Reading the interface of a nanobody against a DUF5753 protein

The target is a DUF5753 domain-containing protein from Actinomycetes, possibly a single domain of it: MGVDVVLVRVERKGTSPKRRHARQVAVVLDTQDRFARLCVSSSLPMLSRADPYGTLVLTRQETNQFVSEVEAESVRSEDPELKDLLGEVLGLARCCEAQEGSELRLEGD

The starting binder is a nanobody of 115 residues: QVQLQESGGGLVQPGGSLRLSCAASGSGFSKYDFGWYRQPPGKQREWVATILQLSQAIYADSVKGRFAISRDNAKNTVYLQMNDLKPEDTAVYYCNAANPLDSSWGQGTQVTVSS

Modelled complex:
Amino acid sequence: MGVDVVLVRVERKGTSPKRRHARQVAVVLDTQDRFARLCVSSSLPMLSRADPYGTLVLTRQETNQFVSEVEAESVRSEDPELKDLLGEVLGLARCCEAQEGSELRLEGD
Amino acid sequence: QVQLQESGGGLVQPGGSLRLSCAASGSGFSKYDFGWYRQPPGKQREWVATILQLSQAIYADSVKGRFAISRDNAKNTVYLQMNDLKPEDTAVYYCNAANPLDSSWGQGTQVTVSS
């Protein structure tokens, strides 16, 4: 059921959209389903879109909103393990924002 | 709430190595992510590498395989080992600390790669 957060580098070869190459750069694993449970119960615009049984690819603008939502949830949480996990998720999202050609993917099972 | 001081910059020949240090003072070192950024002459600051709270390291494509970021929570210090340096690595290197509430920057250390 977990939702892993995956940082991906995408290259566009030539001018064709079909010639994109994706490479996984880093991942935060949701092995205890803590992030998945947060997403499923959330009413926030980006977190609530996560699918524990599918993949969600965020645009750069969506990633910016996602960063804000994870920051807010990290501050709100009283669970130290969730706070640590959200800190890792936030770190990956910020790396995505830091380099063009990066995508953040929320990957369910 | 954390103050950062970079050191270890200098002049080095192409192919050489340097190790940068970022000493952090204040509280909560283990709860921060740390990053290295650089500003080449006449260009905008660019991201180099990040080390997460739980020590996962993530690199910009331009430095992957040549640079290694690490952290020592006991010494409140972040390192950037830079190997196989190239002229395009010439820049002022900045340490950054971030958590959900706060972001802090050091004053920078100059790295010059020139023959």
């Amino acid at each position: 059921m977990g939702v892993d957060v995956v940082l991906v580098r995408v290259e566009r070869k030539g001018t064709s959209p079909k010639r994109r190459h994706a490479r996984q750069v880093a991942v935060v694993l949701d092995t205890q389903d803590r992030f998945a449970r947060l997403c499923v119960s959330s009413s926030l615009p980006m977190l609530s879109r996560a699918d524990p049984y599918g993949t969600l690819v965020l645009t750069r603008q969506e990633t910016n909103q996602f960063v804000s939502e994870v920051e807010a949830e990290s501050v709100r949480s009283e669970d130290p393990e969730l706070k640590d996990l959200l800190g890792e998720v936030l770190g990956l999202a910020r790396c995505c924002e830091a380099q063009e050609g990066s995508e953040l993917r929320l990957e369910g099972d | 709430q954390v103050q950062l001081q970079e050191s270890g910059g200098g002049l080095v020949q192409p192919g050489g190595s340097l190790r940068l240090s970022c000493a952090a003072s204040g509280s909560g070192f283990s709860k921060y992510d740390f990053g290295w950024y650089r500003q080449p002459p006449g260009k905008q600051r660019e991201w180099v590498a990040t080390i997460l709270q739980l020590s996962q390291a993530i690199y910009a494509d331009s430095v992957k395989g040549r640079f290694a970021i690490s952290r020592d929570n006991a010494k409140n210090t972040v390192y950037l080992q830079m190997n196989d340096l190239k002229p395009e690595d010439t820049a002022v290197y900045y340490c950054n600390a971030a958590n959900p509430l706060d972001s802090s920057w050091g004053q920078g250390t100059q790295v010059t790669v020139s023959s």

Residues are numbered sequentially along each chain, without an antibody scheme. Every structure and effect described here is computed, and no binding has been measured.

The site centres on a helical stretch of the target from Asp84 to Ala98. Around it lie helical Ser74 and Val75, loop residue Gln99, and strands bearing Arg9, Arg23, Ala26 and Val27. The binder's CDR1 and CDR2 loops sit near target Asp84 and Glu88, CDR3 reaches target Leu90 and Arg94, and the framework meets target Cys95 and Arg9. Each candidate carries a substitution in the binder and is compared with the parent, the best design up to that point.

Leu52 in CDR2 packs against target Glu88 and Gly91. What does Leu52Pro do?

Prediction: The candidate is far less likely to bind, by the model, which finds no reliable placement for it. Proline probably cannot cover the surface that leucine does, and its ring may strain the backbone.

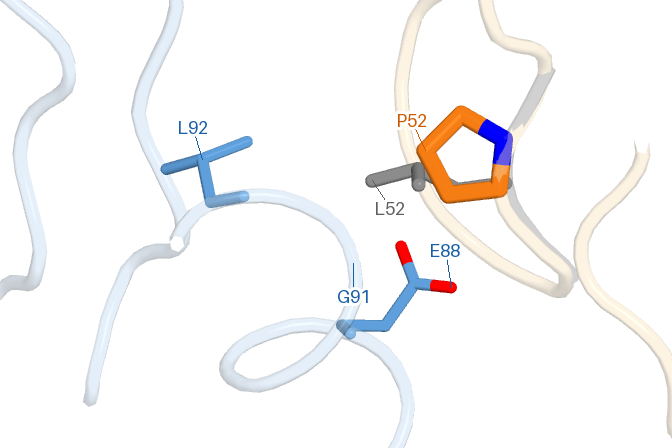
Leu52Pro overlaid on the parent's pose near Glu88, Gly91 and Leu92, with the old side chain gray, the new one orange and target residues blue. Throughout, dashed lines are the polar contacts of just the one model drawn; the discussion ignores those that don't recur across predictions.

Leu54, also in CDR2, lies against target Glu88 and hydrogen-bonds to it through its backbone. How does Leu54Tyr fare?

Prediction: Predicted affinity is lower. Tyr54 touches target Asp84 and Glu88 and hydrogen-bonds to Asp84, but the backbone bond disappears, as does the packing of binder Leu52 on Glu88. The larger ring seems to unseat the loop.

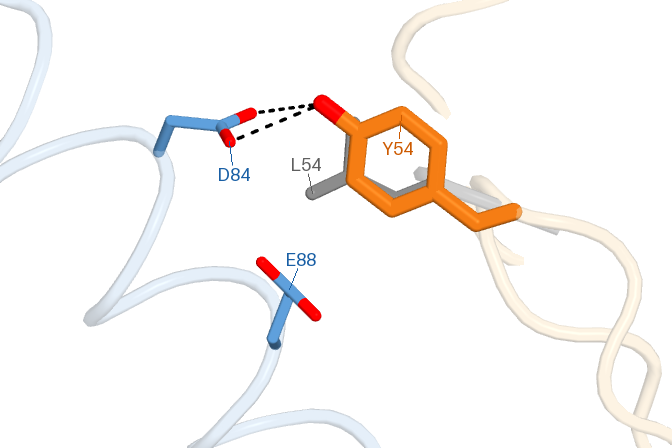
Leu54Tyr beside target Asp84 and Glu88.

What happens when Leu52Ile replaces the leucine over target Glu88 and Gly91 with its isomer?

Prediction: The substitution is predicted to impair binding severely, and no dependable pose emerges. Isoleucine is similarly hydrophobic but branches next to the backbone, which suggests that shape matters here.

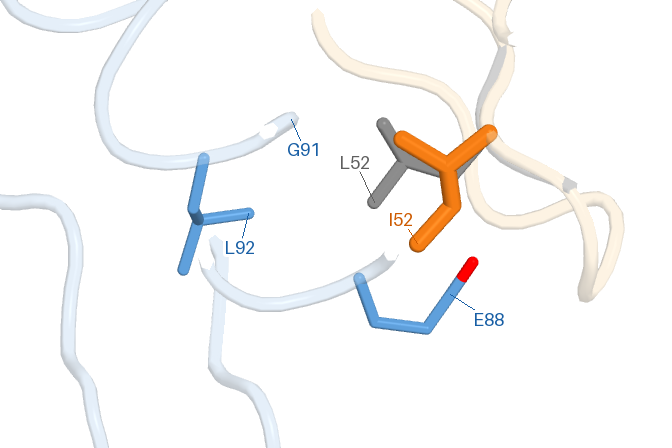
Leu52Ile on the parent's pose, with target Glu88, Gly91 and Leu92.

How does Leu54Met compare with the leucine that rests on target Glu88?

Prediction: The predicted effect is strongly negative. The model cannot settle on a complex, so there are no contacts to interpret. Perhaps unbranched, flexible methionine supports the loop less well.

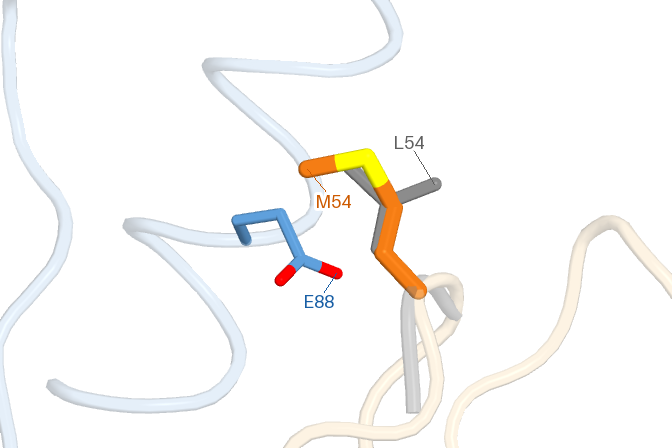
Leu54Met superimposed on the parent's pose beside target Glu88.

The binder's Ala98, in CDR3, only grazes target Arg94. What follows from Ala98Phe?

Prediction: The modelled interface improves, and this candidate becomes the parent. Phe98 packs against target Leu90 and Arg94, probably filling space that alanine leaves empty. The gain comes even though binder Gln53 loses a hydrogen bond to target Asp84 and binder Leu54 loses its hold on Glu88.

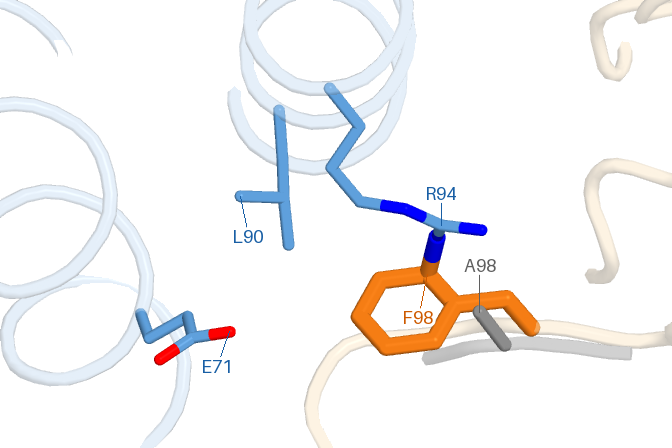
Ala98Phe with target Glu71, Leu90 and Arg94.

Gln53 in CDR2 now hydrogen-bonds to target Glu88 through its backbone. What is the effect of Gln53Ala?

Prediction: Predicted affinity is higher, and Ala53 is carried forward alongside Phe98. The backbone bond survives, and neighbouring Leu54 recovers both its packing and its backbone bond to target Glu88. A shorter side chain may let the loop settle against the helix.

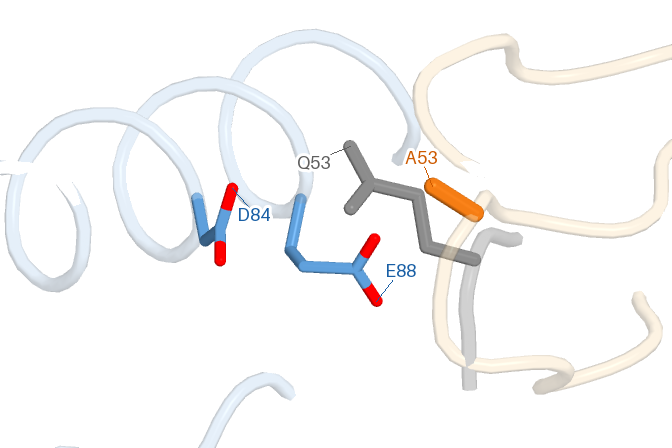
Gln53Ala near target Asp84 and Glu88.

Ala53 holds target Glu88 by that same backbone bond. Where does Ala53Gly lead?

Prediction: By the model, the candidate is much less likely to bind. The nanobody takes a different pose, in which Gly53 just brushes target Arg76. Glycine's extra freedom may cost the loop the shape that presents its backbone to Glu88.

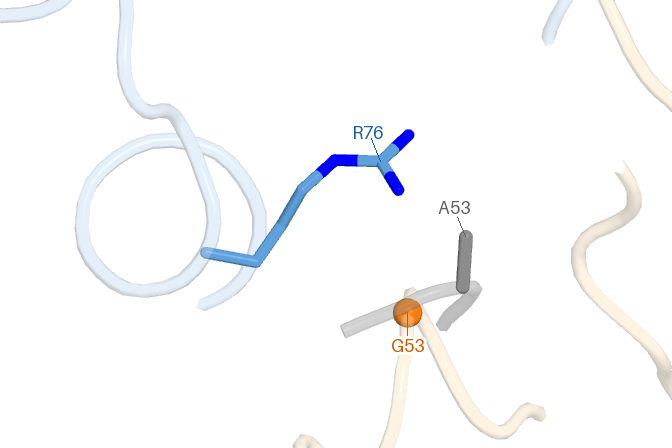
Ala53Gly near target Arg76, with the parent laid onto the candidate's pose.

Phe98 in CDR3 leans on target Arg94. How does the interface respond to Phe98Leu?

Prediction: The modelled interface deteriorates sharply. Leu98 hardly reaches Arg94, and the salt bridge from binder Lys31 to target Asp84 is lost. Like the original alanine, leucine appears to lack the reach and flat face of the aromatic ring.

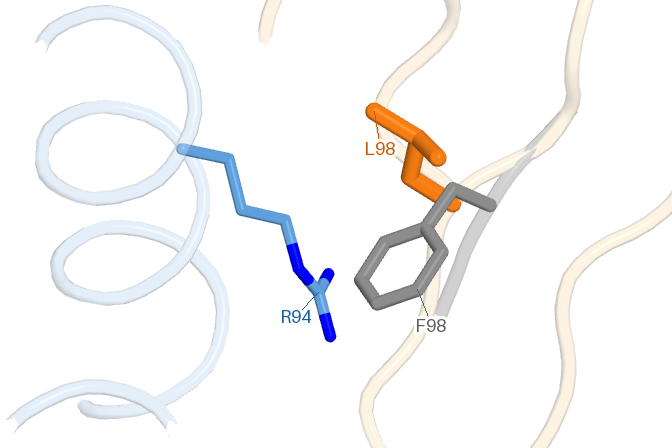
Phe98Leu beside target Arg94.

Leu52 still covers target Glu88 and Gly91. What does Leu52Ile do in a parent carrying Gln53Ala/Ala98Phe?

Prediction: Once again, predicted affinity is far lower. This time there is a pose to inspect: Ile52 packs on target Gly91 and Leu92 but leaves Glu88, and binder Leu54 loses its backbone bond there. Added CDR3 contacts with target Gly91 and Glu71 do not compensate. The altered branching probably displaces CDR2.

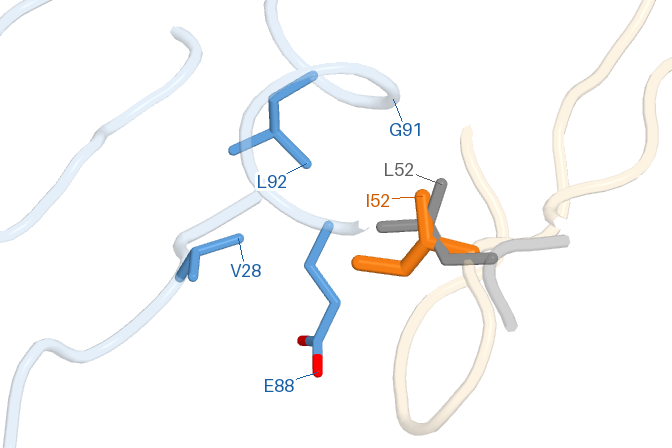
Leu52Ile among target Val28, Glu88, Gly91 and Leu92.

Pro100 in CDR3 sits against target Ser74 and Leu90. What comes of Pro100Thr?

Prediction: The predicted effect is about neutral, and the parent stays. Thr100 keeps both contacts, reaches target Glu71 and hydrogen-bonds to Ser74, while binder Phe98 also meets target Gly91. The new bond may merely offset the loss of proline's rigidity.

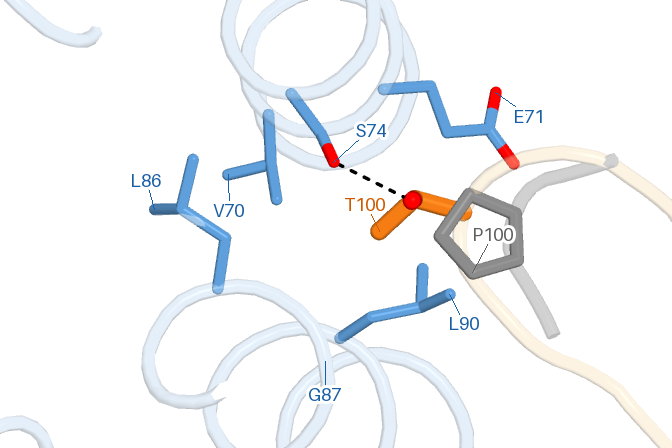
Pro100Thr with target Val70, Glu71, Ser74, Leu86, Gly87 and Leu90.

What does Ala53Tyr mean for the CDR2 position whose backbone bonds to target Glu88?

Prediction: It is predicted to impair binding greatly. Tyr53 packs on target Asp84 and hydrogen-bonds to it, backbone included. However, the backbones of binder positions 53 and 54 no longer bond to Glu88, and binder Gln56 releases the backbone of target Val27. As with tyrosine at 54, reaching Asp84 seems to pull the loop out of place.

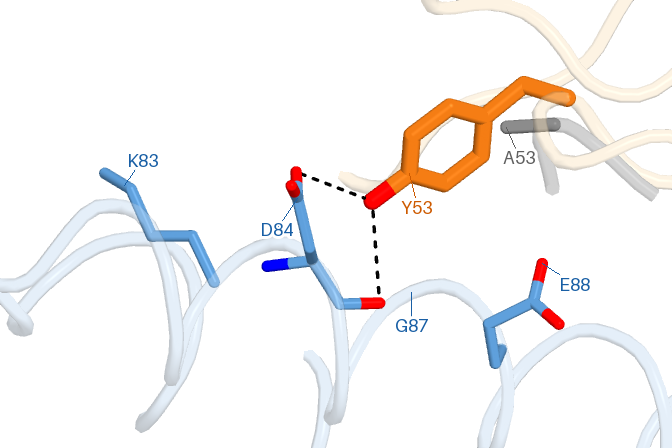
Ala53Tyr with target Lys83, Asp84, Gly87 and Glu88.

Asp33 in CDR1 puts a negative charge close to target Glu88, which is also negative. How does Asp33Ile fare?

Prediction: Predicted affinity is essentially unchanged, so the parent is kept. The like charges no longer meet, but Ile33 makes only glancing contact with target Gly87 and Gly91. Removing the charge is apparently not enough by itself.

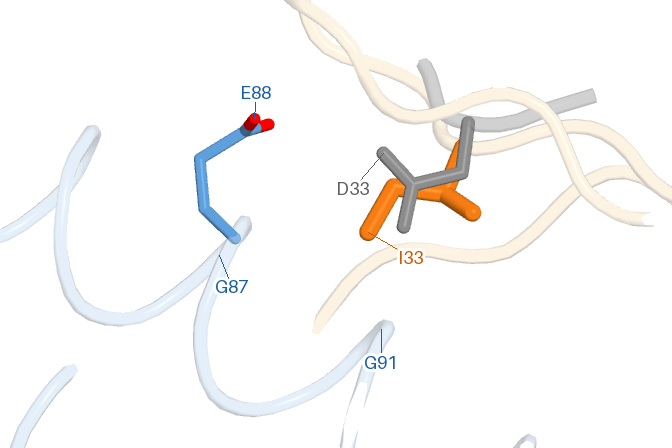
Asp33Ile near target Gly87, Glu88 and Gly91.

Leu54 engages target Glu88 with both side chain and backbone. What results from Leu54Thr?

Prediction: The model rates this candidate far less likely to bind. The binder moves to another pose, with Thr54 against target Arg76. Taken with tyrosine and methionine, this suggests that leucine's particular size and shape help keep the loop on Glu88.

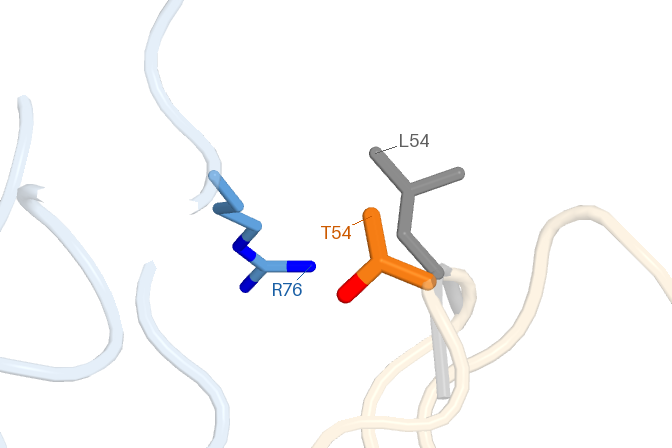
Leu54Thr by target Arg76, with the parent overlaid on the candidate's pose.

What if Pro100Lys puts a long, positive side chain where proline meets target Ser74 and Leu90?

Prediction: The modelled interface is about as good as before, and Pro100 remains. Lys100 hydrogen-bonds to Ser74 but approaches the like charge of target Lys83, and the salt bridge from binder Lys31 to target Asp84 goes. This position seems to accept quite varied chemistry.

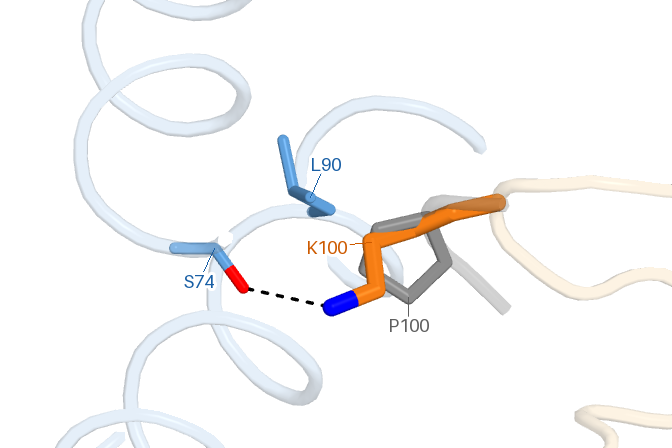
Pro100Lys beside target Ser74 and Leu90.

Asp33 still faces the negative charge of target Glu88. What does Asp33Asn change?

Prediction: The substitution is predicted to improve binding and joins the parent. Asn33 hydrogen-bonds to the backbone of target Gly87. In CDR3, Phe98 gains packing on target Gly91, and Pro100 on target Glu71 and Gly87. Since isoleucine also removes the charge without a gain, the benefit probably depends on a neutral side chain that can bond to the helix backbone.

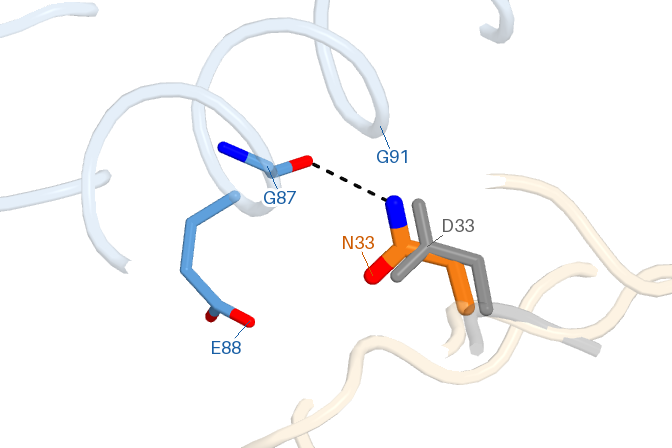
Asp33Asn with target Gly87, Glu88 and Gly91.

How does Leu52Phe perform in place of the leucine packed on target Glu88 and Gly91?

Prediction: The predicted effect is heavily negative, with no trustworthy arrangement of the two chains. Gly91 has no side chain, so the binder can lie close to the helix here, and a phenyl ring may not fit that space.

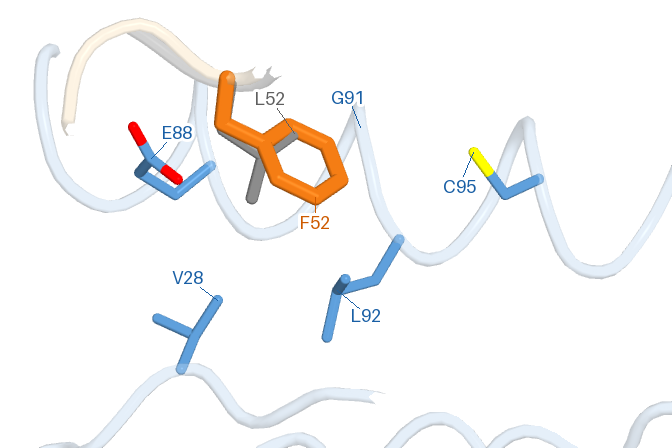
Leu52Phe placed on the parent's pose among target Val28, Glu88, Gly91, Leu92 and Cys95.

Ile58 in CDR2 spans target Ala26, on a strand, and Cys95, on the helix. What is the outcome of Ile58Tyr?

Prediction: The modelled interface deteriorates badly. Tyr58 keeps both contacts and adds target Leu92, yet binder Ala53 and Leu54 lose their backbone bonds to Glu88, and binder Gln56 comes off Ala26. The ring likely acts as a wedge that lifts the rest of CDR2.

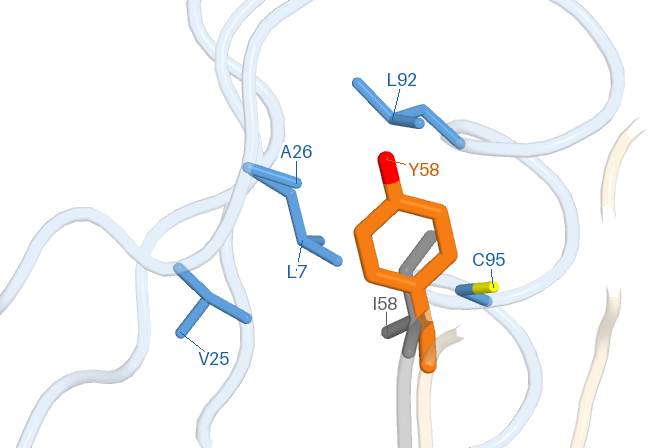
Ile58Tyr with target Leu7, Val25, Ala26, Leu92 and Cys95.

Leu101 in CDR3 rests on target Val75. What does Leu101Val do?

Prediction: Little changes in predicted affinity, and the parent stands. The shorter Val101 scarcely touches Val75, which suggests that this contact contributes little.

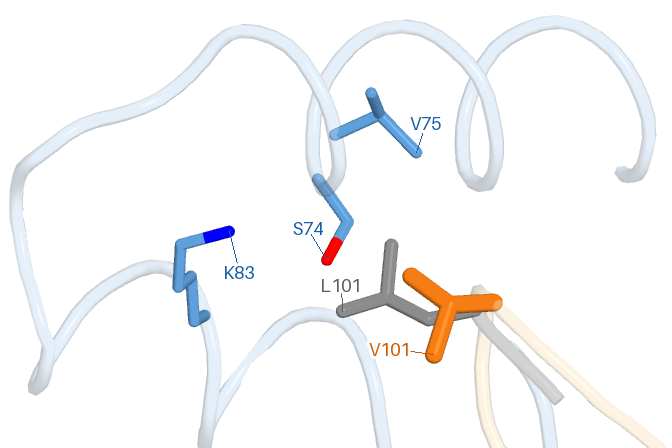
Leu101Val near target Ser74, Val75 and Lys83.

Asn99 in CDR3 has only slight contact with target Leu90. How does Asn99Thr compare?

Prediction: By the model, the candidate is about as likely to bind as the parent, and it is not adopted. Thr99 skims Leu90 just as lightly, so neither side chain appears to add much.

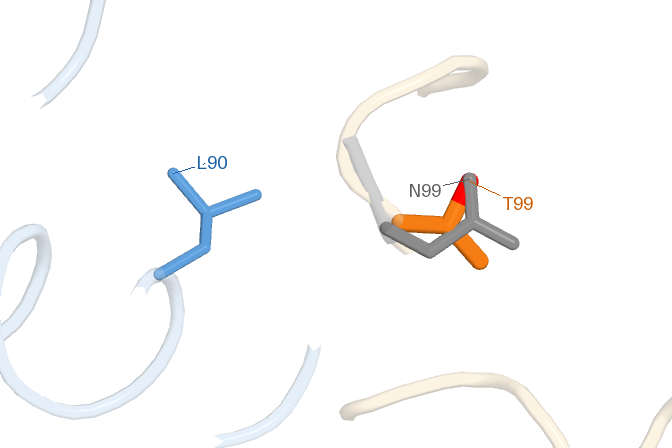
Asn99Thr beside target Leu90.

The best design overall carries Asp33Asn/Gln53Ala/Ala98Phe. Its interface is modelled with confidence, and it is predicted to bind far better than the starting nanobody.

Its sequence is: QVQLQESGGGLVQPGGSLRLSCAASGSGFSKYNFGWYRQPPGKQREWVATILALSQAIYADSVKGRFAISRDNAKNTVYLQMNDLKPEDTAVYYCNAFNPLDSSWGQGTQVTVSS

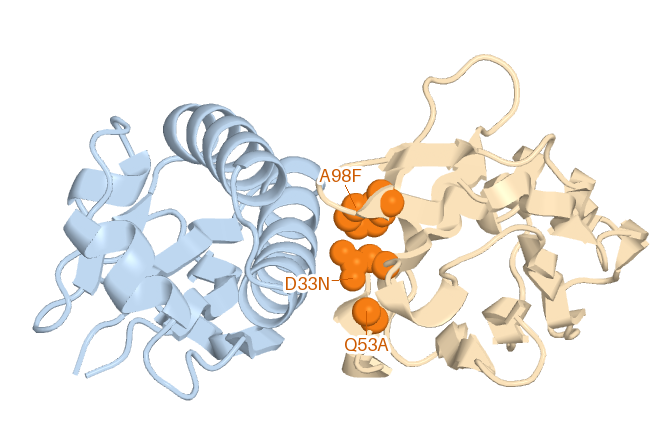
The whole final complex, with the target pale blue, the binder pale orange and the side chains that differ from the start as orange spheres.

For this target, the predictions favor a CDR2 loop seated closely on the helix at Glu88 and Gly91. That means leucine at binder positions 52 and 54, alanine at 53, and isoleucine over tyrosine at 58, leaving the backbones of 53 and 54 able to bond to Glu88. They also favor an aromatic ring at binder position 98, against target Leu90, Gly91 and Arg94, and a small neutral amide at 33 that bonds to the backbone of target Gly87.

Other modelled contacts are present in both the starting and final designs but are not tested by substitution. Binder Trp47 and Thr50 pack on target Cys95, binder Gln56 bonds to the backbone of target Val27, and salt bridges join binder Lys31 to target Asp84 and binder Asp61 to target Arg9 and Arg23. Binder positions 99 to 101 tolerate the substitutions tried, without a predicted gain.

The predictions argue against bulky rings at binder positions 52, 53, 54 and 58, glycine at 53, and even modest reshaping of either CDR2 leucine. A new side-chain contact tends to be a poor trade in the model when it costs CDR2 both of its backbone bonds to target Glu88.